# Designing a minibinder for a putative pre-16S rRNA nuclease

The target is a bacterial putative pre-16S rRNA nuclease.

Target sequence: MRILGLDVGDKRIGIAISDPMGWTAQGIETLKRQSKEKDLARLVELIHTYEVDTIVCGLPRNMNGTYGPKAEETRRFGDKLQEHFQIPLIYWDERLTTVSAQKTLLQGDVSRAKRKEVVDKIAAVFILQNYLDARAKS

Starting binder sequence: SREERKLERVREVLREALGDPEIAEEAVEEFRIIEREFAGLAESRLEKLIGPYWFLRRVRMRYGLRLSDEDVLRIAEAIVERALQ

A model of the two together, with the target as the first chain:
């Protein structure tokens, strides 16, 4: 049973998956958004392929730490997703993913990834990894 | 096999880096699961580092190891560059 991590953007959705033990996250896809029907169809395929039992969806904040229109759009998307799949969906505060560990990893990659697809997958990994780490500590 | 040789190289990196053979052996067996599961998914160097980096941070936490995040990154780099090729 796996946990799926999502970074929902206007044009793309970054997608990550956990290992079966829930120790680490890895990026699997950046979905280029087309329509609600096509986006959902792809997520259905991934949920079945990986036997996903939980979704973790990043919830963006403004620079000043408040939730705004992007968070509301993300909630609307996540609520539709949860209605469709009937599996637990957890919104995860993206500020909780900004830790020194992530900064160390990014600073260690001198050829920093510039492609939008890679960047979106990495964001999804950080969201999911932060959730997994928080669960392990509690 | 090729996979067995990879994991043997991972074992050697972990023995050198962690300083305790029993911890290294336990870590290798856990790493085997992650490597089998995620093999072939990572395309960029950053993506290849993510798994080993976060895995080693869990090993550090579990055993109370005195490693900085920079030390953990160096070990992860050694796994990717020396062992998983």
């Amino acid at each position: 049973m796996r946990i799926l991590g999502l970074d929902v953007g206007d044009k793309r959705i970054g997608i990550a998956i956990s290992d079966p033990m829930g120790w680490t996250a890895q990026g699997i896809e950046t979905l280029k958004r087309q329509s609600k029907e096509k986006d959902l169809a792809r997520l259905v395929e991934l949920i079945h392929t990986y036997e996903v039992d939980t979704i973790v969806c990043g919830l963006p904040r403004n620079m000043n730490g408040t939730y705004g229109p992007k968070a509301e759009e993300t909630r609307r998307f996540g609520d539709k997703l949860q209605e469709h799949f009937q599996i637990p969906l957890i919104y995860w505060d993206e500020r909780l993913t900004t830790v020194s560990a992530q900064k160390t990893l990014l600073q260690g990659d001198v050829s920093r990834a510039k492609r939008k697809e890679v960047v979106d997958k990495i964001a999804a990994v950080f969201i999911l990894q932060n959730y997994l780490d928080a669960r392990a500590k509690s | 096999s090729r996979e067995e040789r990879k994991l043997e190289r991972v074992r050697e990196v972990l023995r050198e880096a962690l300083g305790d053979p029993e911890i290294a052996e336990e870590a290798v067996e856990e790493f085997r699961i992650i490597e089998r599961e995620f093999a072939g998914l990572a395309e960029s160097r950053l993506e290849k580092l993510i798994g080993p980096y976060w895995f080693l941070r869990r090993v550090r936490m579990r055993y109370g190891l005195r490693l900085s995040d920079e030390d953990v990154l160096r070990i992860a780099e050694a796994i990717v560059e020396r062992a998983l090729q």

All structures and binding outcomes here come from computation, and none has been measured.

## Helix 2, helix 3 and the loop between them

What does E43->W do in the starting binder's loop? Computed binding goes down, so the starting design remains the baseline. E43 only grazes the target's K121, whereas tryptophan rests against the target's Q26. Meanwhile, the binder's F38 loses the target's T24 and A25, and its I33 loses the target's W23. The bulky ring may cost more in neighboring packing than it adds.

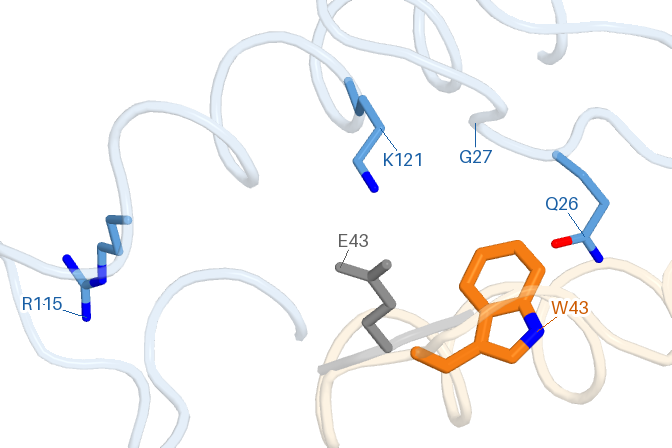
E43->W near the target's Q26 and K121, with the old side chain gray, the new one orange and target residues blue. The close-ups each come from a single predicted structure, whose polar contacts are dashed; only those that persist from model to model count as bonds in the text.

How does F38->D in helix 2 fare? The variant is less likely to bind, by the model, and is set aside. F38 lies across the target's S18, D19, T24, A25 and Q26, while aspartate hardly reaches Q26. The binder's R36 and E37 gain hydrogen bonds, but these apparently cannot replace the broad contact of an aromatic ring.

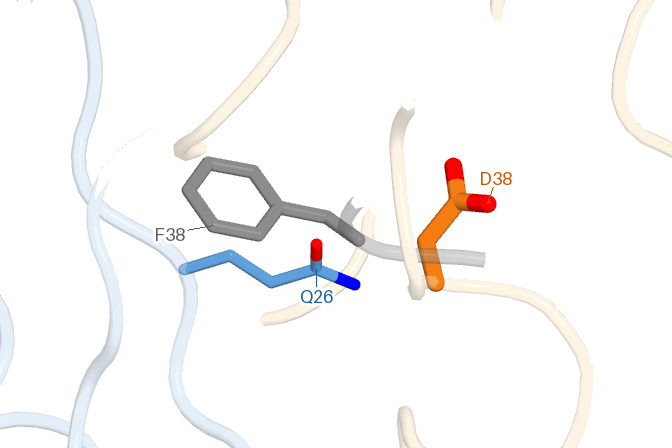
F38->D beside the target's Q26, with the old binder laid onto the new pose.

What happens with L46->P and R58->S in helix 3? Computed binding drops sharply, and neither mutation is kept. In the baseline, L46 nestles among the target's L105, L106, D109 and I122. R58 lies against the target's W23, hydrogen-bonds to its backbone and forms a salt bridge with its D133. The variant has no reliable predicted placement. Proline can disrupt a helix and serine lacks arginine's reach, so either could be responsible.

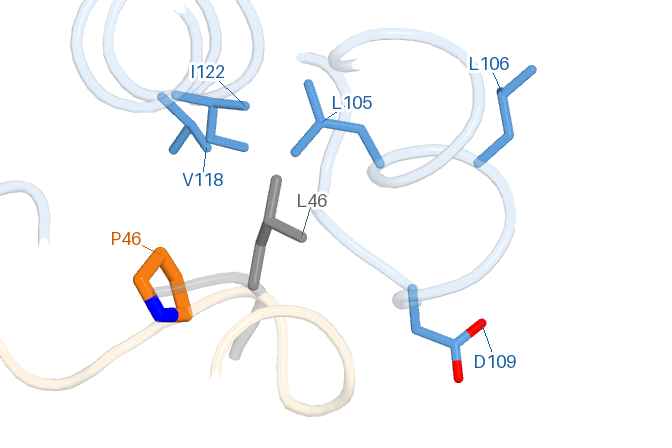
L46->P with the target's L105, L106, D109 and I122.

What about W54->N in helix 3 with L73->R in helix 4? Computed binding goes up, and this variant becomes the baseline. W54 touches the target's A101, Q129 and D133, while the smaller asparagine keeps only Q129. At binder position 73, packing against the target's T104 gives way to a hydrogen bond with its L105 backbone and a salt bridge with its D109. Polar side chains plausibly suit both sites, though their contributions cannot be separated.

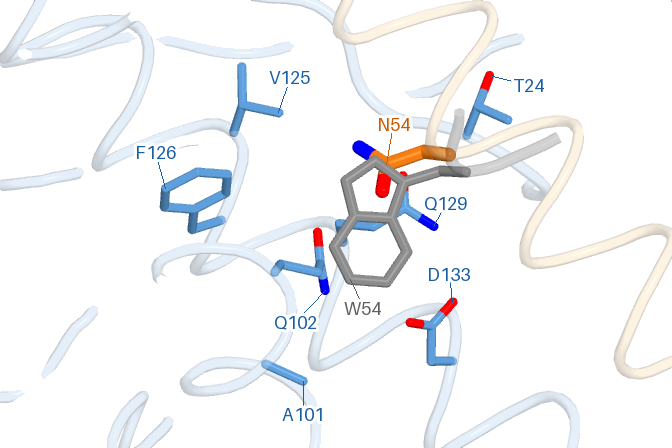
W54->N with the target's A101, Q102, Q129 and D133.

Does pairing I34->M with R58->V make a difference? Computed binding is about the same, so the baseline stays. Binder position 34 trades the target's D19 and M21 for its T24. In this baseline's structure, R58 only leans on the target's W23, a contact valine also makes, which may explain the lack of change.

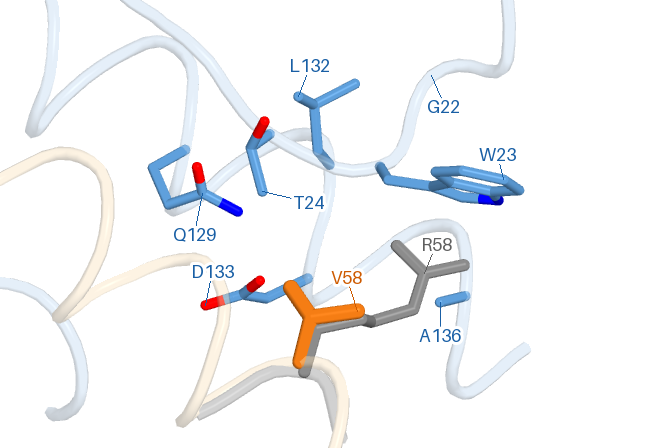
R58->V near the target's W23, L132 and D133.

What comes of A39->G in the binder's loop? The variant is more likely to bind, by the model, and glycine is carried forward. Neither residue makes a lasting contact with the target. Elsewhere, the binder's E30, F38 and F55 gain contacts with the target's M21, I17 and W23, respectively, while packing against the target's A25 and I28 is lost. Glycine allows backbone angles that alanine disfavors, so it may let the flanking helices settle differently.

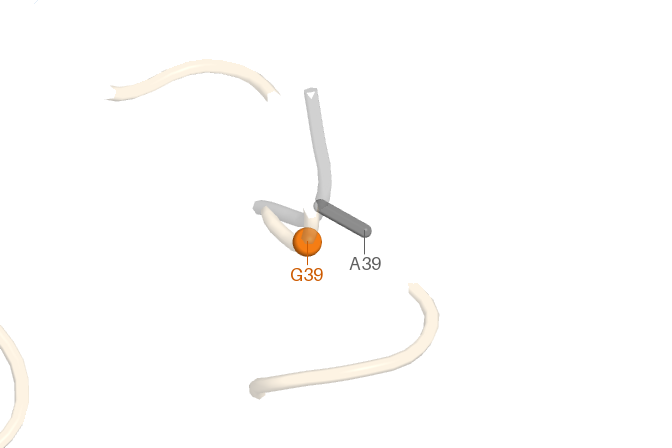
A39->G, with no target residue close enough to be drawn.

## The target's D19–Q26 stretch and the helix bearing Q129

How does the design respond to E37->V with N54->T? Computed binding falls steeply, and the baseline stands. Valine at binder position 37 touches the target's D19 and P20 but cannot keep glutamate's salt bridge to the target's R2. Threonine at 54 retains the target's Q129 and adds a hydrogen bond to its A25 backbone. The lost charge pair is a plausible cause, although both new residues also branch near the backbone, which helices tend to disfavor.

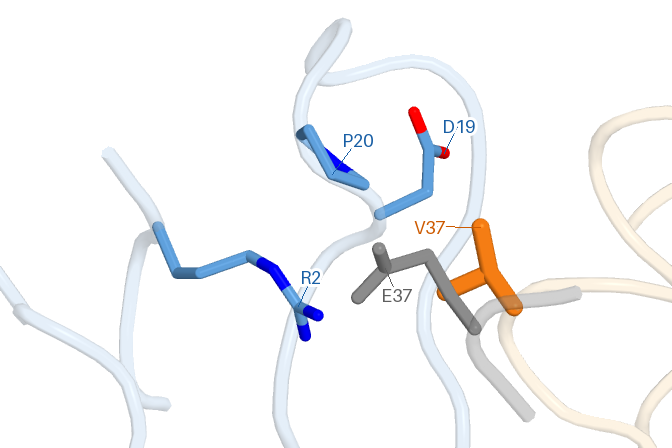
E37->V beside the target's R2, D19 and P20.

What if N54->W and R73->L restore the starting residues? The variant is far less likely to bind, by the model, so N54 and R73 stay. Tryptophan reaches beyond the target's Q129 to its A101, F126 and D133. Leucine touches the target's T104 but gives up arginine's hydrogen bonds to the backbone of T104 and L105. The polar pair is thus preferred with G39 present too, even though tryptophan touches more of the target.

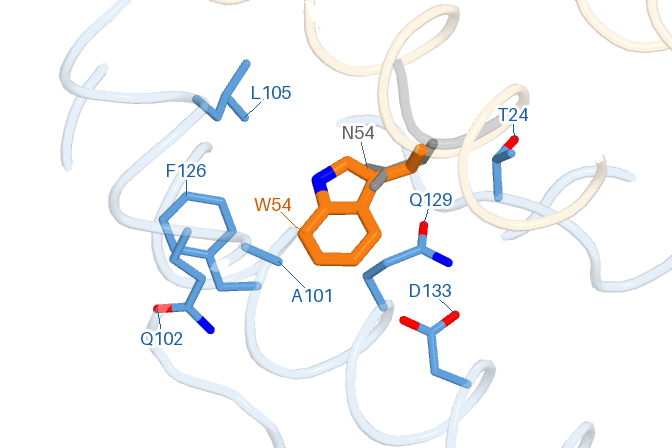
N54->W among the target's A101, F126, Q129 and D133.

Where do I34->K and R57->N lead? Computed binding goes far down, and both are discarded. The baseline's I34 sits against the target's D19 and M21, and its R57 forms a salt bridge with the target's D133. The model cannot place the variant with confidence, so its contacts are unknown. Putting a charge beside methionine and removing a charge pair could each be costly.

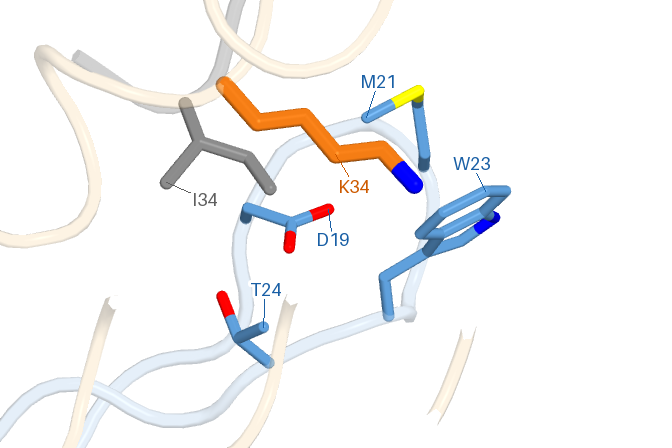
I34->K near the target's D19, M21 and W23, with the variant laid onto the earlier design's pose.

What is the effect of E30->Y with I34->G in helix 2? By the model, binding becomes much less likely, and the baseline is unchanged. Tyrosine touches the target's M21 and W23 just as glutamate does, but glycine loses isoleucine's hold on the target's D19 and M21. Lost packing and a more flexible helix make glycine the likelier cause, though it is not tested alone.

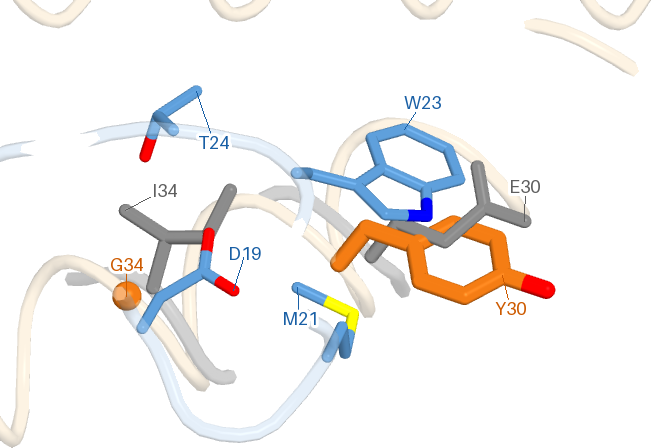
E30->Y and I34->G with the target's D19, M21, W23 and T24.

How do N54->H and R58->V behave together? Computed binding goes down a long way, and neither is adopted. Histidine keeps the target's Q129 and adds its F126. In the current baseline, R58 lies on the target's W23, pairs with its D133 and hydrogen-bonds to its backbone at G22, W23 and L132. Valine merely brushes this region. R58 has more to lose here than in the earlier R58->V variant, which may explain the different result, but histidine could also contribute.

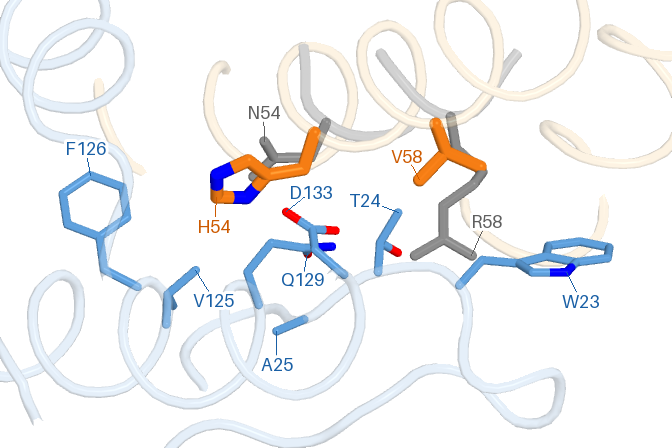
R58->V and N54->H near the target's W23, F126, Q129 and D133.

What follows from F38->T and R57->H? The variant is much less likely to bind, by the model, and is dropped. In the baseline, F38 covers the target's I17, S18, D19 and Q26, while R57 pairs with the target's D133. No dependable structure of the new complex emerges. Threonine is much smaller than phenylalanine and histidine is mostly uncharged, so both interactions probably suffer.

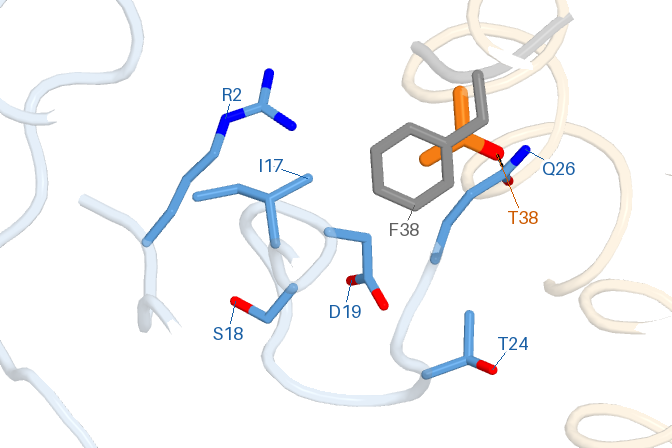
F38->T with the target's I17, S18, D19 and Q26.

And F55->T with R57->N, both in helix 3? Computed binding declines steeply, leaving the baseline in place. F55 rests on the target's W23 and R57 pairs with its D133, but neither replacement keeps a steady contact, and the binder shifts on the target. Each variant that replaces R57 fares much worse, suggesting that its charge matters, but each also carries another mutation.

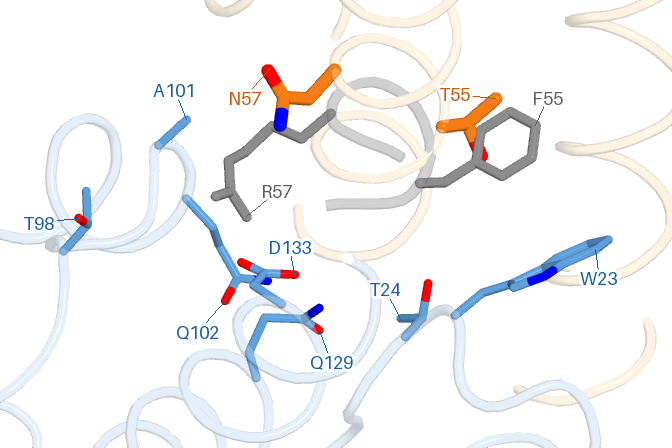
R57->N and F55->T near the target's W23, Q129 and D133.

## The patch around the target's I122

What does L46->E do on its own? Computed binding goes down sharply, so leucine stays. L46 fits among the target's L106, D109, V110 and I122. Glutamate loses the hydrophobic members of that group and touches the target's D109 and A113. A negative charge seems poorly suited to a largely nonpolar patch bordered by an aspartate.

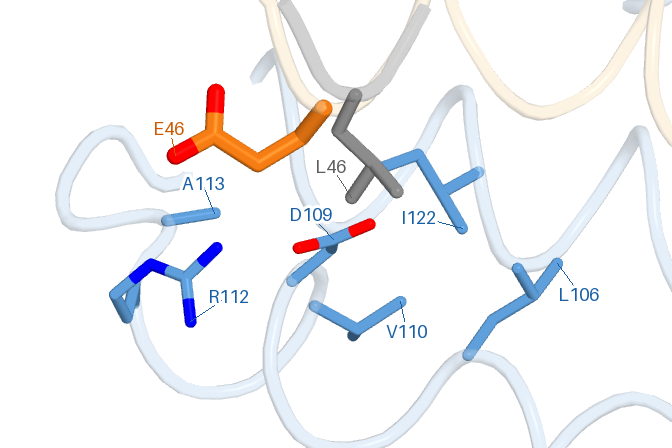
L46->E among the target's L106, D109, V110, A113 and I122.

## The target's W23 loop and binder positions outside the interface

What results from E37->W with R58->Y? The model makes this variant far less likely to bind, and it is not kept. Tryptophan retains the target's P20 but loses the salt bridge to its R2. Tyrosine retains the target's W23 but loses the backbone hydrogen bonds and the salt bridge to its D133. The binder also changes position. Aromatic packing appears to be a poor substitute for these polar interactions.

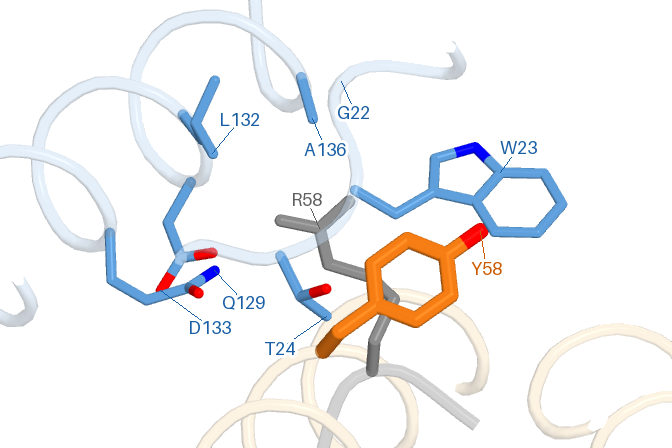
R58->Y beside the target's G22, W23, L132 and D133.

How do R5->E in helix 1 and E30->K in helix 2 fare? Computed binding rises, and both join the baseline. Binder position 5 has no lasting target contact before or after, and lysine at 30 touches the target's M21 and W23 as glutamate does. The contacts do not explain the gain, and neither charge reversal can take the credit alone.

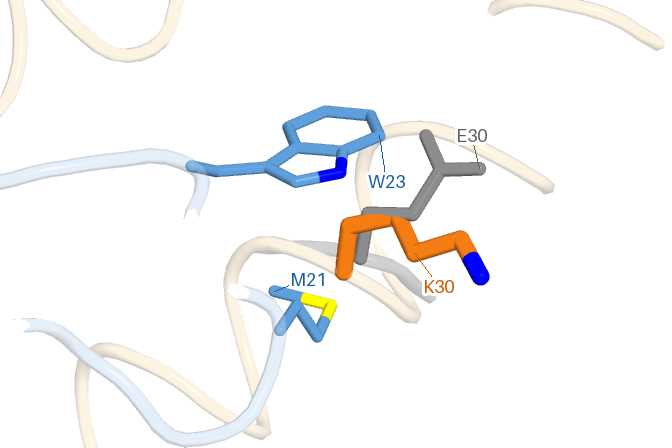
E30->K beside the target's M21 and W23.

What happens with L56->M in helix 3 and D71->E in helix 4? Computed binding holds roughly level, and the baseline is retained. Neither binder position steadily touches the target, with the old residue or the new. Both mutations also preserve the side chain's character, hydrophobic at 56 and acidic at 71, which fits the lack of change.

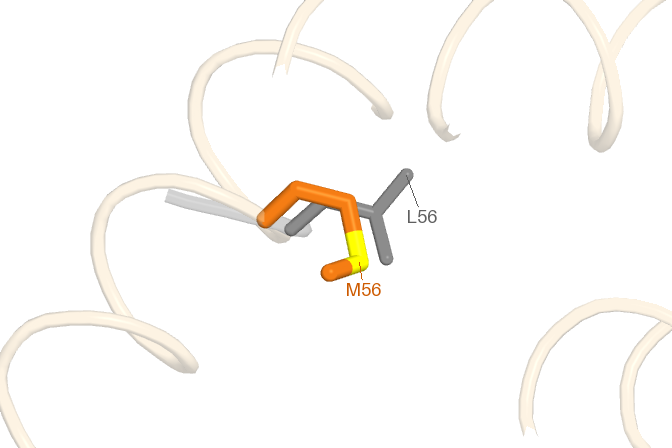
L56->M, with no target residue near enough to be drawn.

What does I33->Y do alongside R58->V? Computed binding goes down, and the pair is left out. Tyrosine meets the target's P20 and M21, as isoleucine does. Valine keeps the target's W23 but loses the salt bridge to its D133 and the hydrogen bonds to its G22 and L132 backbone. Those losses probably outweigh a new contact between the binder's M61 and the target's K137, though tyrosine may share the cost.

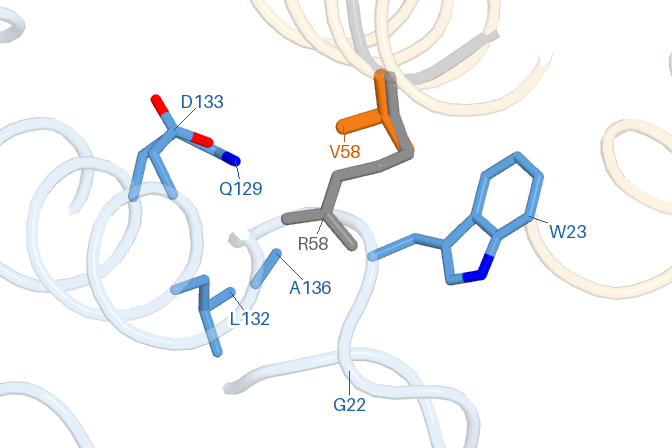
R58->V with the target's G22, W23, L132 and D133.

## The whole interface

The best design carries R5->E, E30->K, A39->G, W54->N and L73->R. Its computed binding is far above that of the starting design, and its interface is predicted with confidence.

Final binder sequence: SREEEKLERVREVLREALGDPEIAEEAVEKFRIIEREFGGLAESRLEKLIGPYNFLRRVRMRYGLRLSDEDVRRIAEAIVERALQ

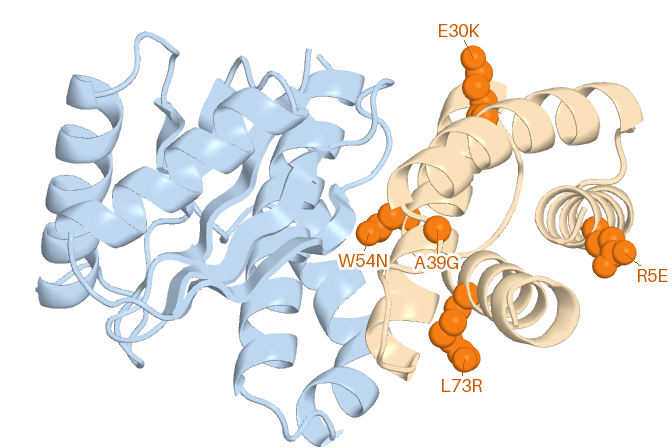
The final complex, with the target pale blue, the binder pale orange and side chains that differ from the start as orange spheres.

The predictions favor an interface carried mainly by binder helices 2 and 3, with hydrophobic side chains at several sites. An aromatic ring at binder position 38 covers the target's I17–D19 and Q26, and leucine at 46 meets its V110 and I122. The binder's I33, I34 and F55 pack around the target loop bearing M21 and W23.

They also favor complementary charges: glutamate at binder position 37 for the target's R2, and arginines at 57 and 58 for its D133, with R58 also reaching the target's backbone. This evidence comes from paired mutations, and one variant tolerates valine at 58. The model further prefers glycine at binder position 39, the polar pair N54 and R73, and, for unclear reasons, E5 with K30.

By the same predictions, a binder should avoid acidic residues at 38 and 46 and tryptophan at 43. Proline at 46, glycine or lysine at 34, and trading salt bridges for packing also look unfavorable, though these are seen only in combinations.